The target is a bacterial macro domain-containing protein, possibly a single domain of a longer chain.

Target sequence: MIELKQGDLLHSAAKALVNTVNCVGVMGRGIALQFRKAFPESFAAYKTLCERGGVKPGRMMVYDLGRLSNPRYVINFPTKRHWKDKSRMEDIEAGLTALVEEVRARNLRSIAIPPLGCGLGGLDWRDVRPRIEAAFRDLPALRVLLFEPVGVPPLSSGSSAILKRTLVVQTKENGR

The binder starts as a 77-residue helical miniprotein: SYKKYLKDPDLLLDKYEKYVKKDKKKQKKYEKLLKKDPEKAKKELKDFLQFSIEENGGDLEKAFEEGFNVVEILVEN

Predicted structure:
Amino acid sequence: MIELKQGDLLHSAAKALVNTVNCVGVMGRGIALQFRKAFPESFAAYKTLCERGGVKPGRMMVYDLGRLSNPRYVINFPTKRHWKDKSRMEDIEAGLTALVEEVRARNLRSIAIPPLGCGLGGLDWRDVRPRIEAAFRDLPALRVLLFEPVGVPPLSSGSSAILKRTLVVQTKENGR
Amino acid sequence: SYKKYLKDPDLLLDKYEKYVKKDKKKQKKYEKLLKKDPEKAKKELKDFLQFSIEENGGDLEKAFEEGFNVVEILVEN
């Protein structure tokens, strides 16, 4: 079951939180910076693996936080090859395949997913969202918290988002 | 005006070093970074600062804040 969410993914109650990363071991901006601050042990493992060339598009780096409470897992999803690059849709598609495999392997019941490749990565949410939804269509027992980009209007009945400005309640950085 | 920093990364690094010197905690972390492999650290930081200033439309303060996040990452061992 896919639930569209707005606000702060890091405060969701999901068992697995998906982080967006590059392949070179830097989390200096955006949601990746927030993940480094929240889960420094996950970042340390990610950086070490990058130094050995082990983080690649189309593969997940799953970090087990080792606790019973949610979140238990940080899933580092490579959405850029280098921090200076834009995201590629082919890398998002390959990554989604690998993400579903990790979800099945761990029998996850809930996952929180950011708008993969859409912020600093430059991909259009209207193109990325259907791919995420399609990837999880065959997992109806999984609760997917799909977080929308900040300032993107919700789905409208028309194609003209300009005419339907959304009243999106945005979560404060430090309160949510 | 910021375009001079895109052509001269050493000038940009000099400006960044002045920025970190204003904050004793930041200066200490930067100095720690330089102890291990200063040539590699400075190259990586210069490359990132040039990218960040362009991405932030010439906003030096924002670029330097993002650059310090990179310093923290590079100094972590």

The target site combines helix residues (Leu33, Arg36, Pro40, Phe43, Ala44 and Lys47) with loop residues (Gly25 through Arg29, Trp83, Lys84 and Lys86). Every structure and every effect on binding described here is calculated, not measured. The starting design, which the calculation cannot place on the target with confidence, is the first running best.

## Round 1: position 55

What happens on changing glutamate 55 to aspartate in the binder's fourth helix?

Prediction: The mutation is disfavored by the calculation. It keeps the charge on a shorter side chain, but neither version docks reliably, so contacts cannot explain the difference. Glu55 stays.

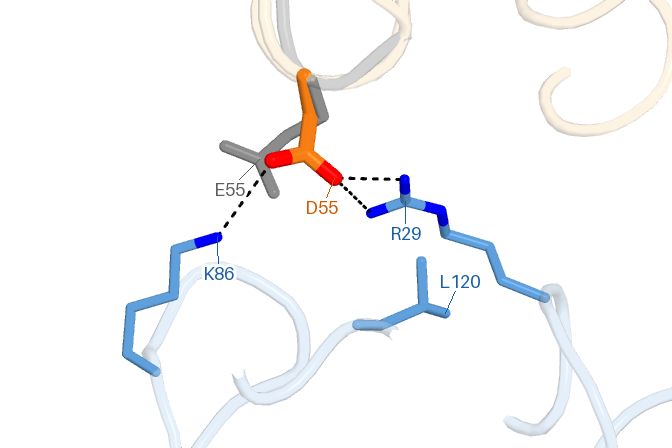
Glutamate 55 to aspartate near target Arg29, Lys86 and Leu120, with the old binder overlaid on the new model; close-ups show the old side chain in gray, the new in orange and target residues in blue. Here and below, any dashes link polar atoms that lie close in one sampled model; the description keeps to bonds found in a majority of the models.

## Round 2: position 51

One turn back, what comes of mutating phenylalanine 51 to alanine?

Prediction: The variant underperforms in silico. An aromatic ring shrinks to a methyl group, but with both placements uncertain, no particular contact can be blamed. Phe51 stays.

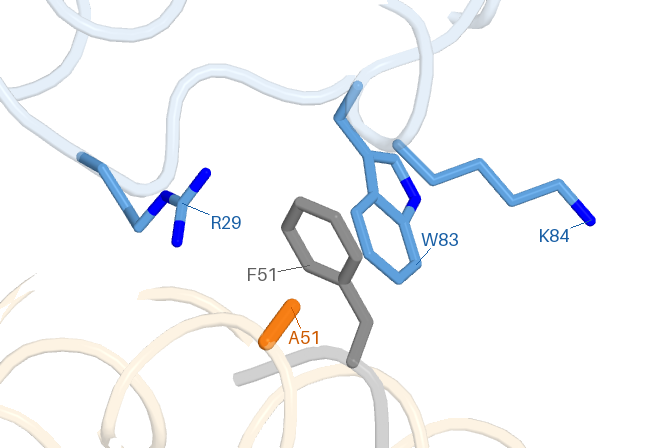
Phenylalanine 51 to alanine, with target Arg29, Trp83 and Lys84.

## Round 3: position 48

In the same helix, how does phenylalanine 48 to tyrosine fare?

Prediction: It is predicted to strengthen binding and becomes the running best. The binder now has a credible placement, with Tyr48 against the target's Arg29 and Trp83. Aromatic rings suit both partners, but phenylalanine has a ring too, and the contacts do not show why the added hydroxyl helps.

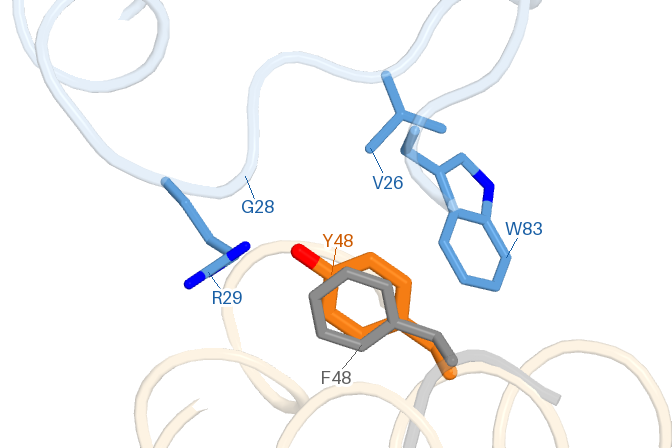
Phenylalanine 48 to tyrosine, with target Val26, Gly28, Arg29 and Trp83.

## Round 4: position 76

What about glutamate 76 to methionine, in the loop at the binder's C-terminus?

Prediction: Predicted affinity is higher, and Met76 is carried forward. Glu76 forms a salt bridge with the target's Arg36, whereas methionine rests on the target's Phe43. Covering that hydrophobic ring is apparently worth more here than the charge pair.

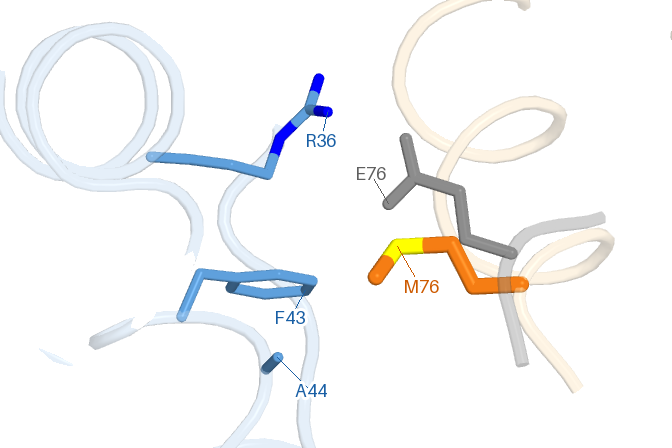
Glutamate 76 to methionine, with target Arg36, Phe43 and Ala44.

## Round 5: position 48

What is the effect of tyrosine 48 to glutamate?

Prediction: The calculation strongly disfavors it, so Tyr48 stays. Tyrosine lies against the target's Arg29 and Trp83; with glutamate, the binder has no dependable placement. An acid could pair with arginine in principle, but it seems a poor substitute for a broad ring beside tryptophan.

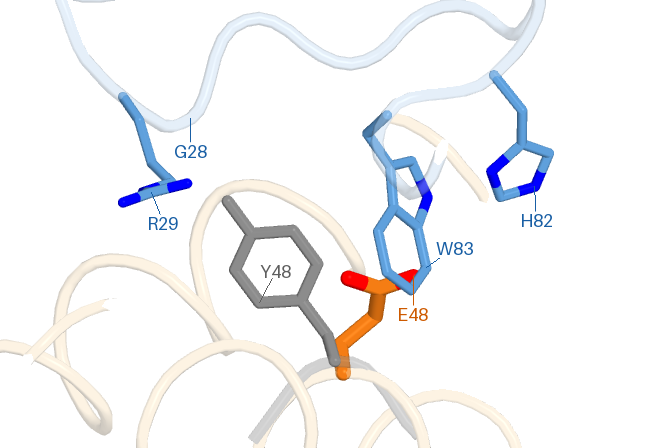
Tyrosine 48 to glutamate near target Gly28, Arg29, His82 and Trp83, with the variant overlaid on the earlier design's model.

## Round 6: position 55

How does glutamate 55 to aspartate do in the present running best?

Prediction: Predicted affinity is much lower, and Glu55 is kept. Both acids form a salt bridge with the target's Arg29, but only glutamate also lies snugly against it. The extra methylene probably supplies reach and surface contact that charge alone cannot.

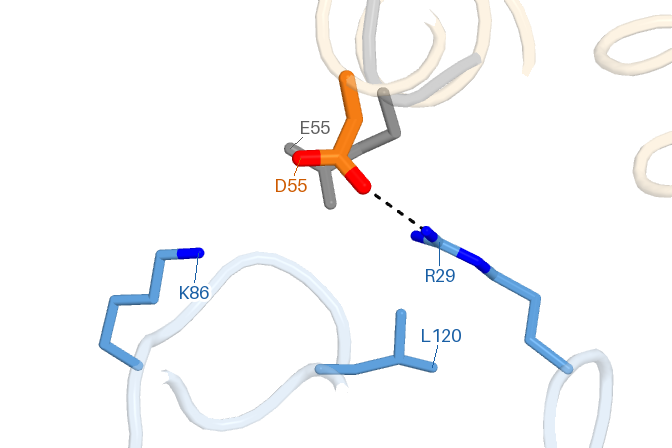
Glutamate 55 to aspartate, with target Arg29, Lys86 and Leu120.

## Round 7: position 56

Next door in the fourth helix, what follows from asparagine 56 to aspartate?

Prediction: The mutation is predicted to weaken binding and is dropped. Asn56 only grazes the target's Arg29, while Asp56 makes a salt bridge with it. However, the binder's Phe51 and Glu55 lose their close contact with that arginine, and the Glu55 salt bridge goes too. The new acid seems to draw Arg29 away from better partners.

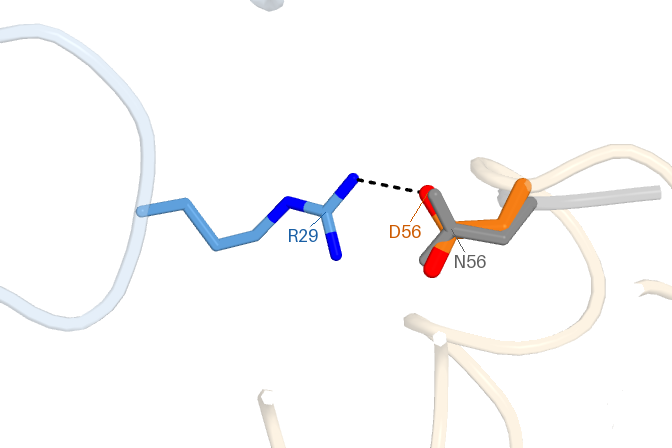
Asparagine 56 to aspartate, with target Arg29.

## Round 8: position 70

In the binder's fifth helix, what does valine 70 to phenylalanine do?

Prediction: It outperforms the running best in silico and takes its place. Valine hardly reaches the target's Val26, but the larger ring settles against it, a natural hydrophobic pairing. The binder's Glu55 also gains a salt bridge to the target's Lys86, so some of the benefit may be indirect.

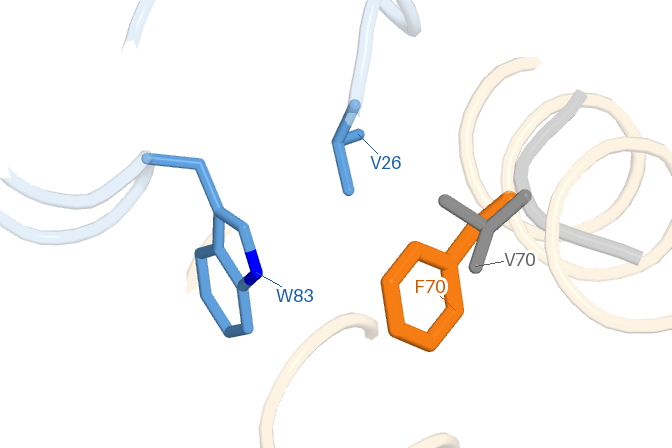
Valine 70 to phenylalanine, with target Val26 and Trp83.

## Round 9: position 48

How does the design respond to tyrosine 48 to methionine?

Prediction: The mutation is predicted to be very damaging, and Tyr48 remains. Tyrosine now leans on the target's Trp83, while the methionine variant cannot be placed reliably. Hydrophobic character alone appears insufficient here.

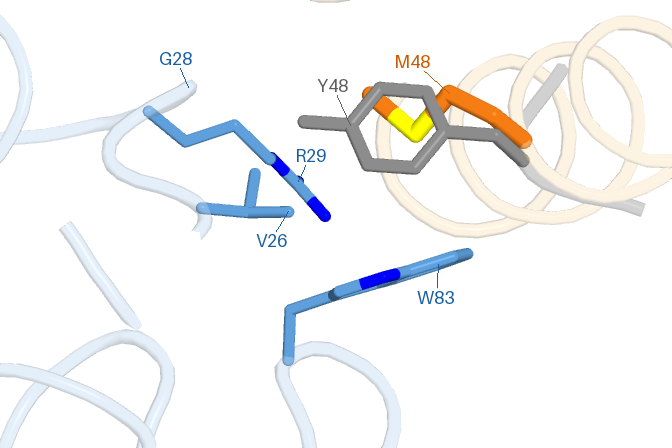
Tyrosine 48 to methionine, with target Val26, Gly28, Arg29 and Trp83.

## Round 10: position 73

Back in the fifth helix, what comes of isoleucine 73 to tyrosine?

Prediction: The variant underperforms badly in silico and is set aside. Ile73 nestles among the target's Val26, Met27, Arg36, Phe43 and Lys47. With tyrosine, no convincing complex forms, plausibly because the ring is too large for so enclosed a spot.

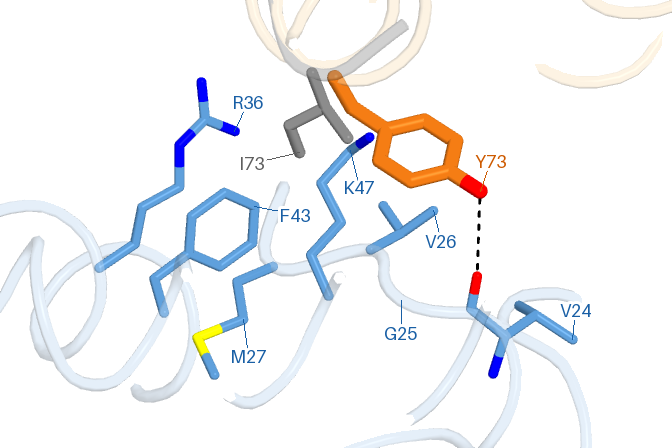
Isoleucine 73 to tyrosine, with target Val24, Gly25, Val26, Met27, Arg36, Phe43 and Lys47.

## Round 11: position 51

What does the calculation make of phenylalanine 51 to tyrosine?

Prediction: The mutation is favored and joins the running best. Like phenylalanine, tyrosine lies against the target's Arg29, Trp83 and Lys84. It also hydrogen-bonds to Arg29 and to the backbone of Trp83, which likely explains the gain.

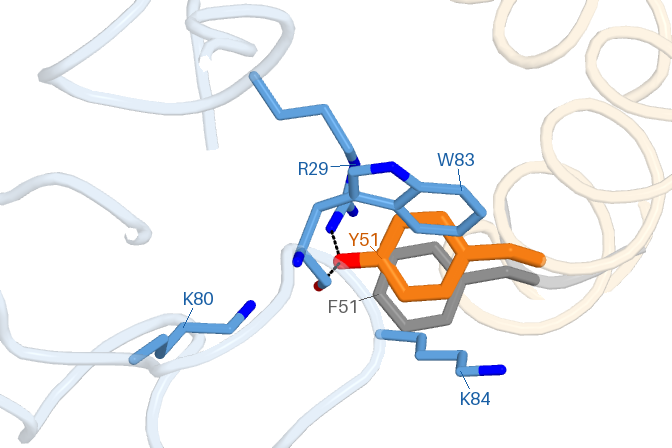
Phenylalanine 51 to tyrosine, with target Arg29, Lys80, Trp83 and Lys84.

## Round 12: position 56

How does asparagine 56 to valine turn out?

Prediction: Predicted affinity is lower, so Asn56 stays. Asparagine brushes the target's Arg29, and valine brushes its Arg176 instead. The binder's Ser52 gains a hydrogen bond to Arg29, and its Asn69 meets the target's Gly28. But Tyr51 loses its hydrogen bond to Arg29, and Glu55 loses both close contact and salt bridge there. As with aspartate, disturbing the partners of Arg29 seems to outweigh the gains.

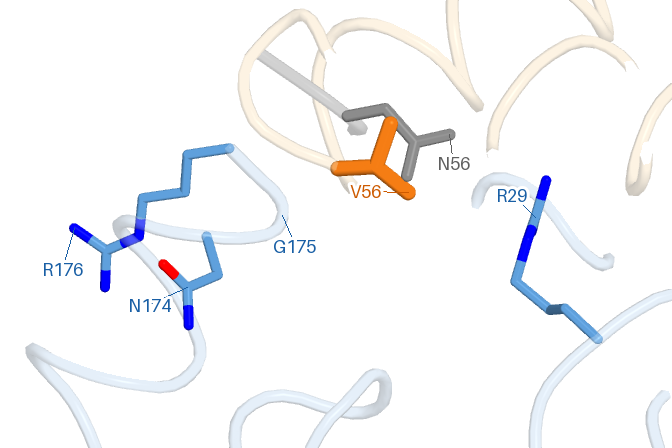
Asparagine 56 to valine, with target Arg29, Asn174, Gly175 and Arg176.

## Round 13: position 72

What happens with glutamate 72 to methionine, in the fifth helix?

Prediction: It is predicted to weaken binding greatly, and Glu72 is retained. Glutamate forms a salt bridge with the target's Arg36, while methionine finds no lasting partner. The same exchange helps at position 76, probably because methionine there can reach the target's Phe43.

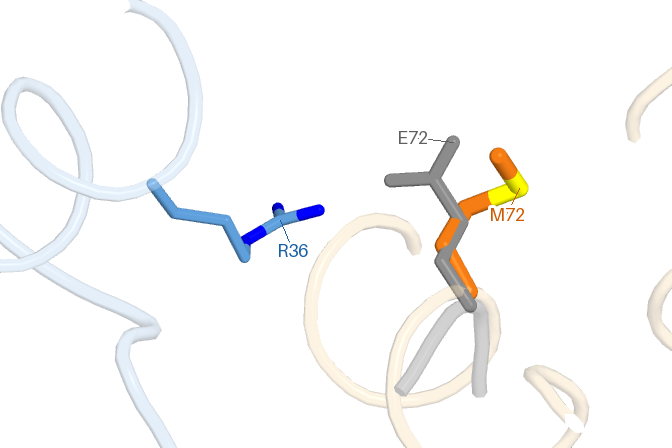
Glutamate 72 to methionine, with target Arg36.

## Round 14: position 48

What results from tyrosine 48 to asparagine?

Prediction: The calculation heavily disfavors it, and Tyr48 stays. The ring that rests on the target's Trp83 is gone, and the binder's placement becomes uncertain. Since phenylalanine, glutamate and methionine also fall short, this position seems to need ring and hydroxyl together.

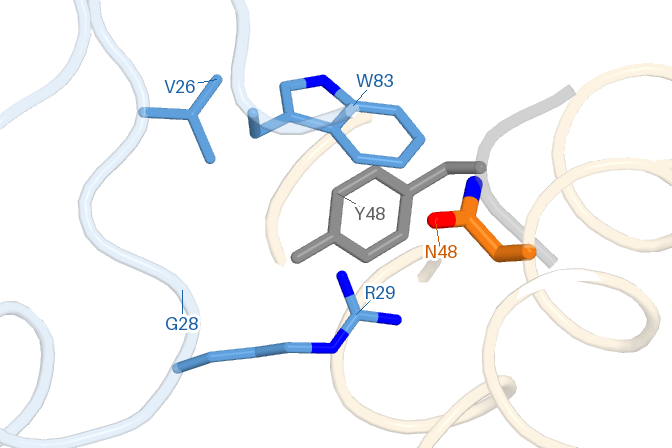
Tyrosine 48 to asparagine, with target Val26, Gly28, Arg29 and Trp83.

## Round 15: positions 51 and 73

What if two mutations come together, tyrosine 51 to phenylalanine and isoleucine 73 to serine?

Prediction: The pair is predicted to be advantageous, and both are carried forward. Phe51 gives up tyrosine's hydrogen bonds but still lies against the target's Arg29, Trp83 and Lys84. Ser73 keeps isoleucine's contact with the target's Val26 and Phe43. It trades the other close contacts for hydrogen bonds to Arg36, to the Met27 backbone and, through its own backbone, to Lys47. The binder's Asn69 gains contact with the target's Gly28 and a backbone hydrogen bond to Arg36, and Phe70 reaches Trp83.

This design differs from that of round 8 only by Ser73, and it beats the round 11 design that displaced it. That points to serine as helpful, perhaps because a small polar residue lets the helix sit closer. Tyr51 with Ser73 is untested.

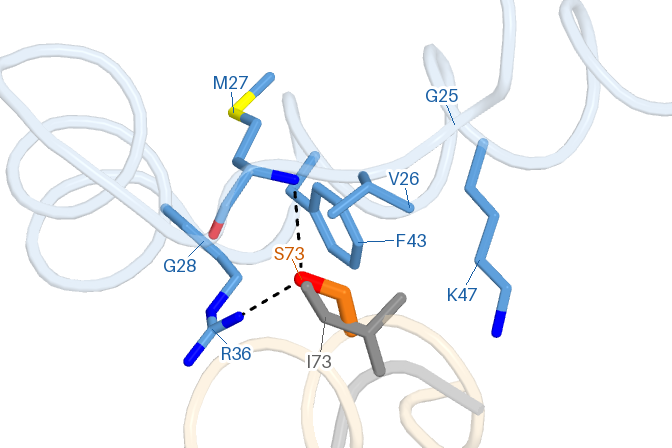
Isoleucine 73 to serine, with target Gly25, Val26, Met27, Gly28, Arg36, Phe43 and Lys47.

## Round 16: position 51

How does phenylalanine 51 to glutamate compare?

Prediction: It underperforms in silico, and Phe51 is kept. Glu51 forms a salt bridge with the target's Arg29 and still touches Trp83, but lacks the ring's contact with Lys84. Although the binder's Glu72 moves closer to the target's Arg36, Glu55 loses its salt bridge and close contact with Arg29. Again, an added acid seems to compete with an existing one.

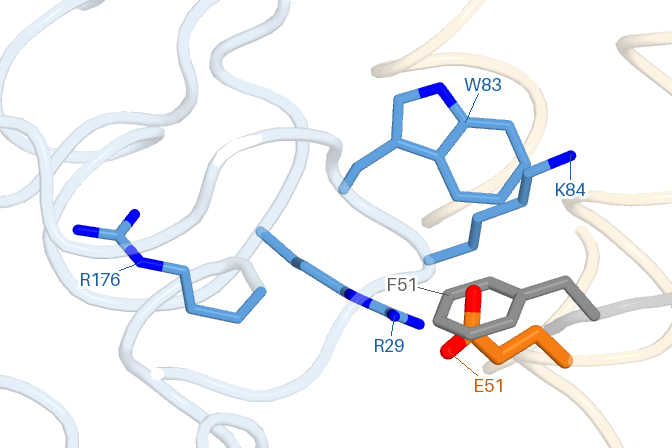
Phenylalanine 51 to glutamate, with target Arg29, Trp83, Lys84 and Arg176.

## Round 17: position 51

What does phenylalanine 51 to alanine do in this background?

Prediction: The mutation is disfavored by the calculation, so Phe51 stays. The ring spans the target's Arg29, Trp83 and Lys84, while alanine only skims Arg29. The binder's Tyr48 gains a hydrogen bond to that arginine, but Glu55 loses its hold on it. The ring may therefore also help keep Arg29 positioned for Glu55.

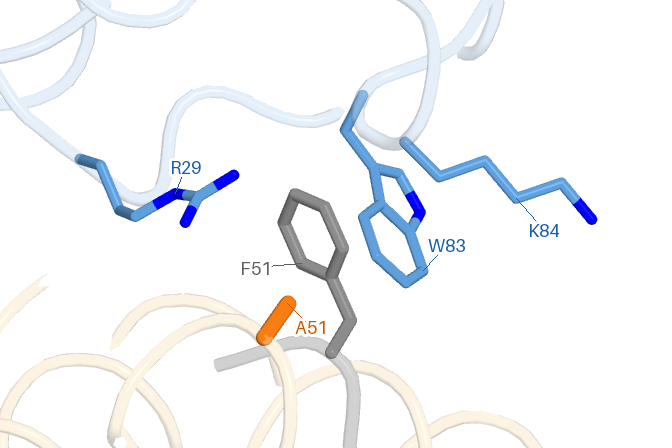
Phenylalanine 51 to alanine, with target Arg29, Trp83 and Lys84.

## The resulting design

The overall best is the design from round 15: SYKKYLKDPDLLLDKYEKYVKKDKKKQKKYEKLLKKDPEKAKKELKDYLQFSIEENGGDLEKAFEEGFNFVESLVMN

It differs from the start by Tyr48, Phe70, Ser73 and Met76. Its predicted binding is far stronger, and its interface is modelled with confidence.

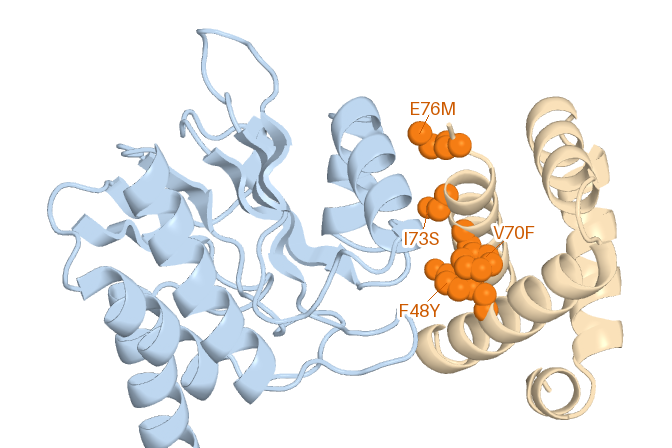
The whole final complex, with the target in pale blue, the binder in pale orange and side chains that differ from the start as orange spheres.

## What this target wants

The predictions favor aromatic rings against the target's loops: tyrosine at binder position 48 on Trp83, phenylalanine or tyrosine at 51 across Arg29, Trp83 and Lys84, and phenylalanine at 70 on Val26 and Trp83.

They also favor well-placed glutamates. The binder's Glu55 pairs with the target's Arg29 and Lys86, and Glu72 with Arg36. Glu66 pairs with Arg29 too, though it is never mutated.

Near the binder's C-terminus, the calculation prefers a small hydrogen-bonding serine at 73 and methionine at 76, against the target's Phe43 and Arg36. The binder's backbone contributes as well, bonding to Arg36 from Asn69 and to Lys47 from Ser73, Leu74 and Met76.

The predictions argue against removing the rings at 48 or 51, shortening Glu55, putting methionine at 72, crowding position 73, or replacing Asn56 with aspartate or valine. Although the site is rich in positive charge, extra acids near the target's Arg29 are disfavored wherever they are tried, so a new salt bridge should be weighed against the contacts it displaces.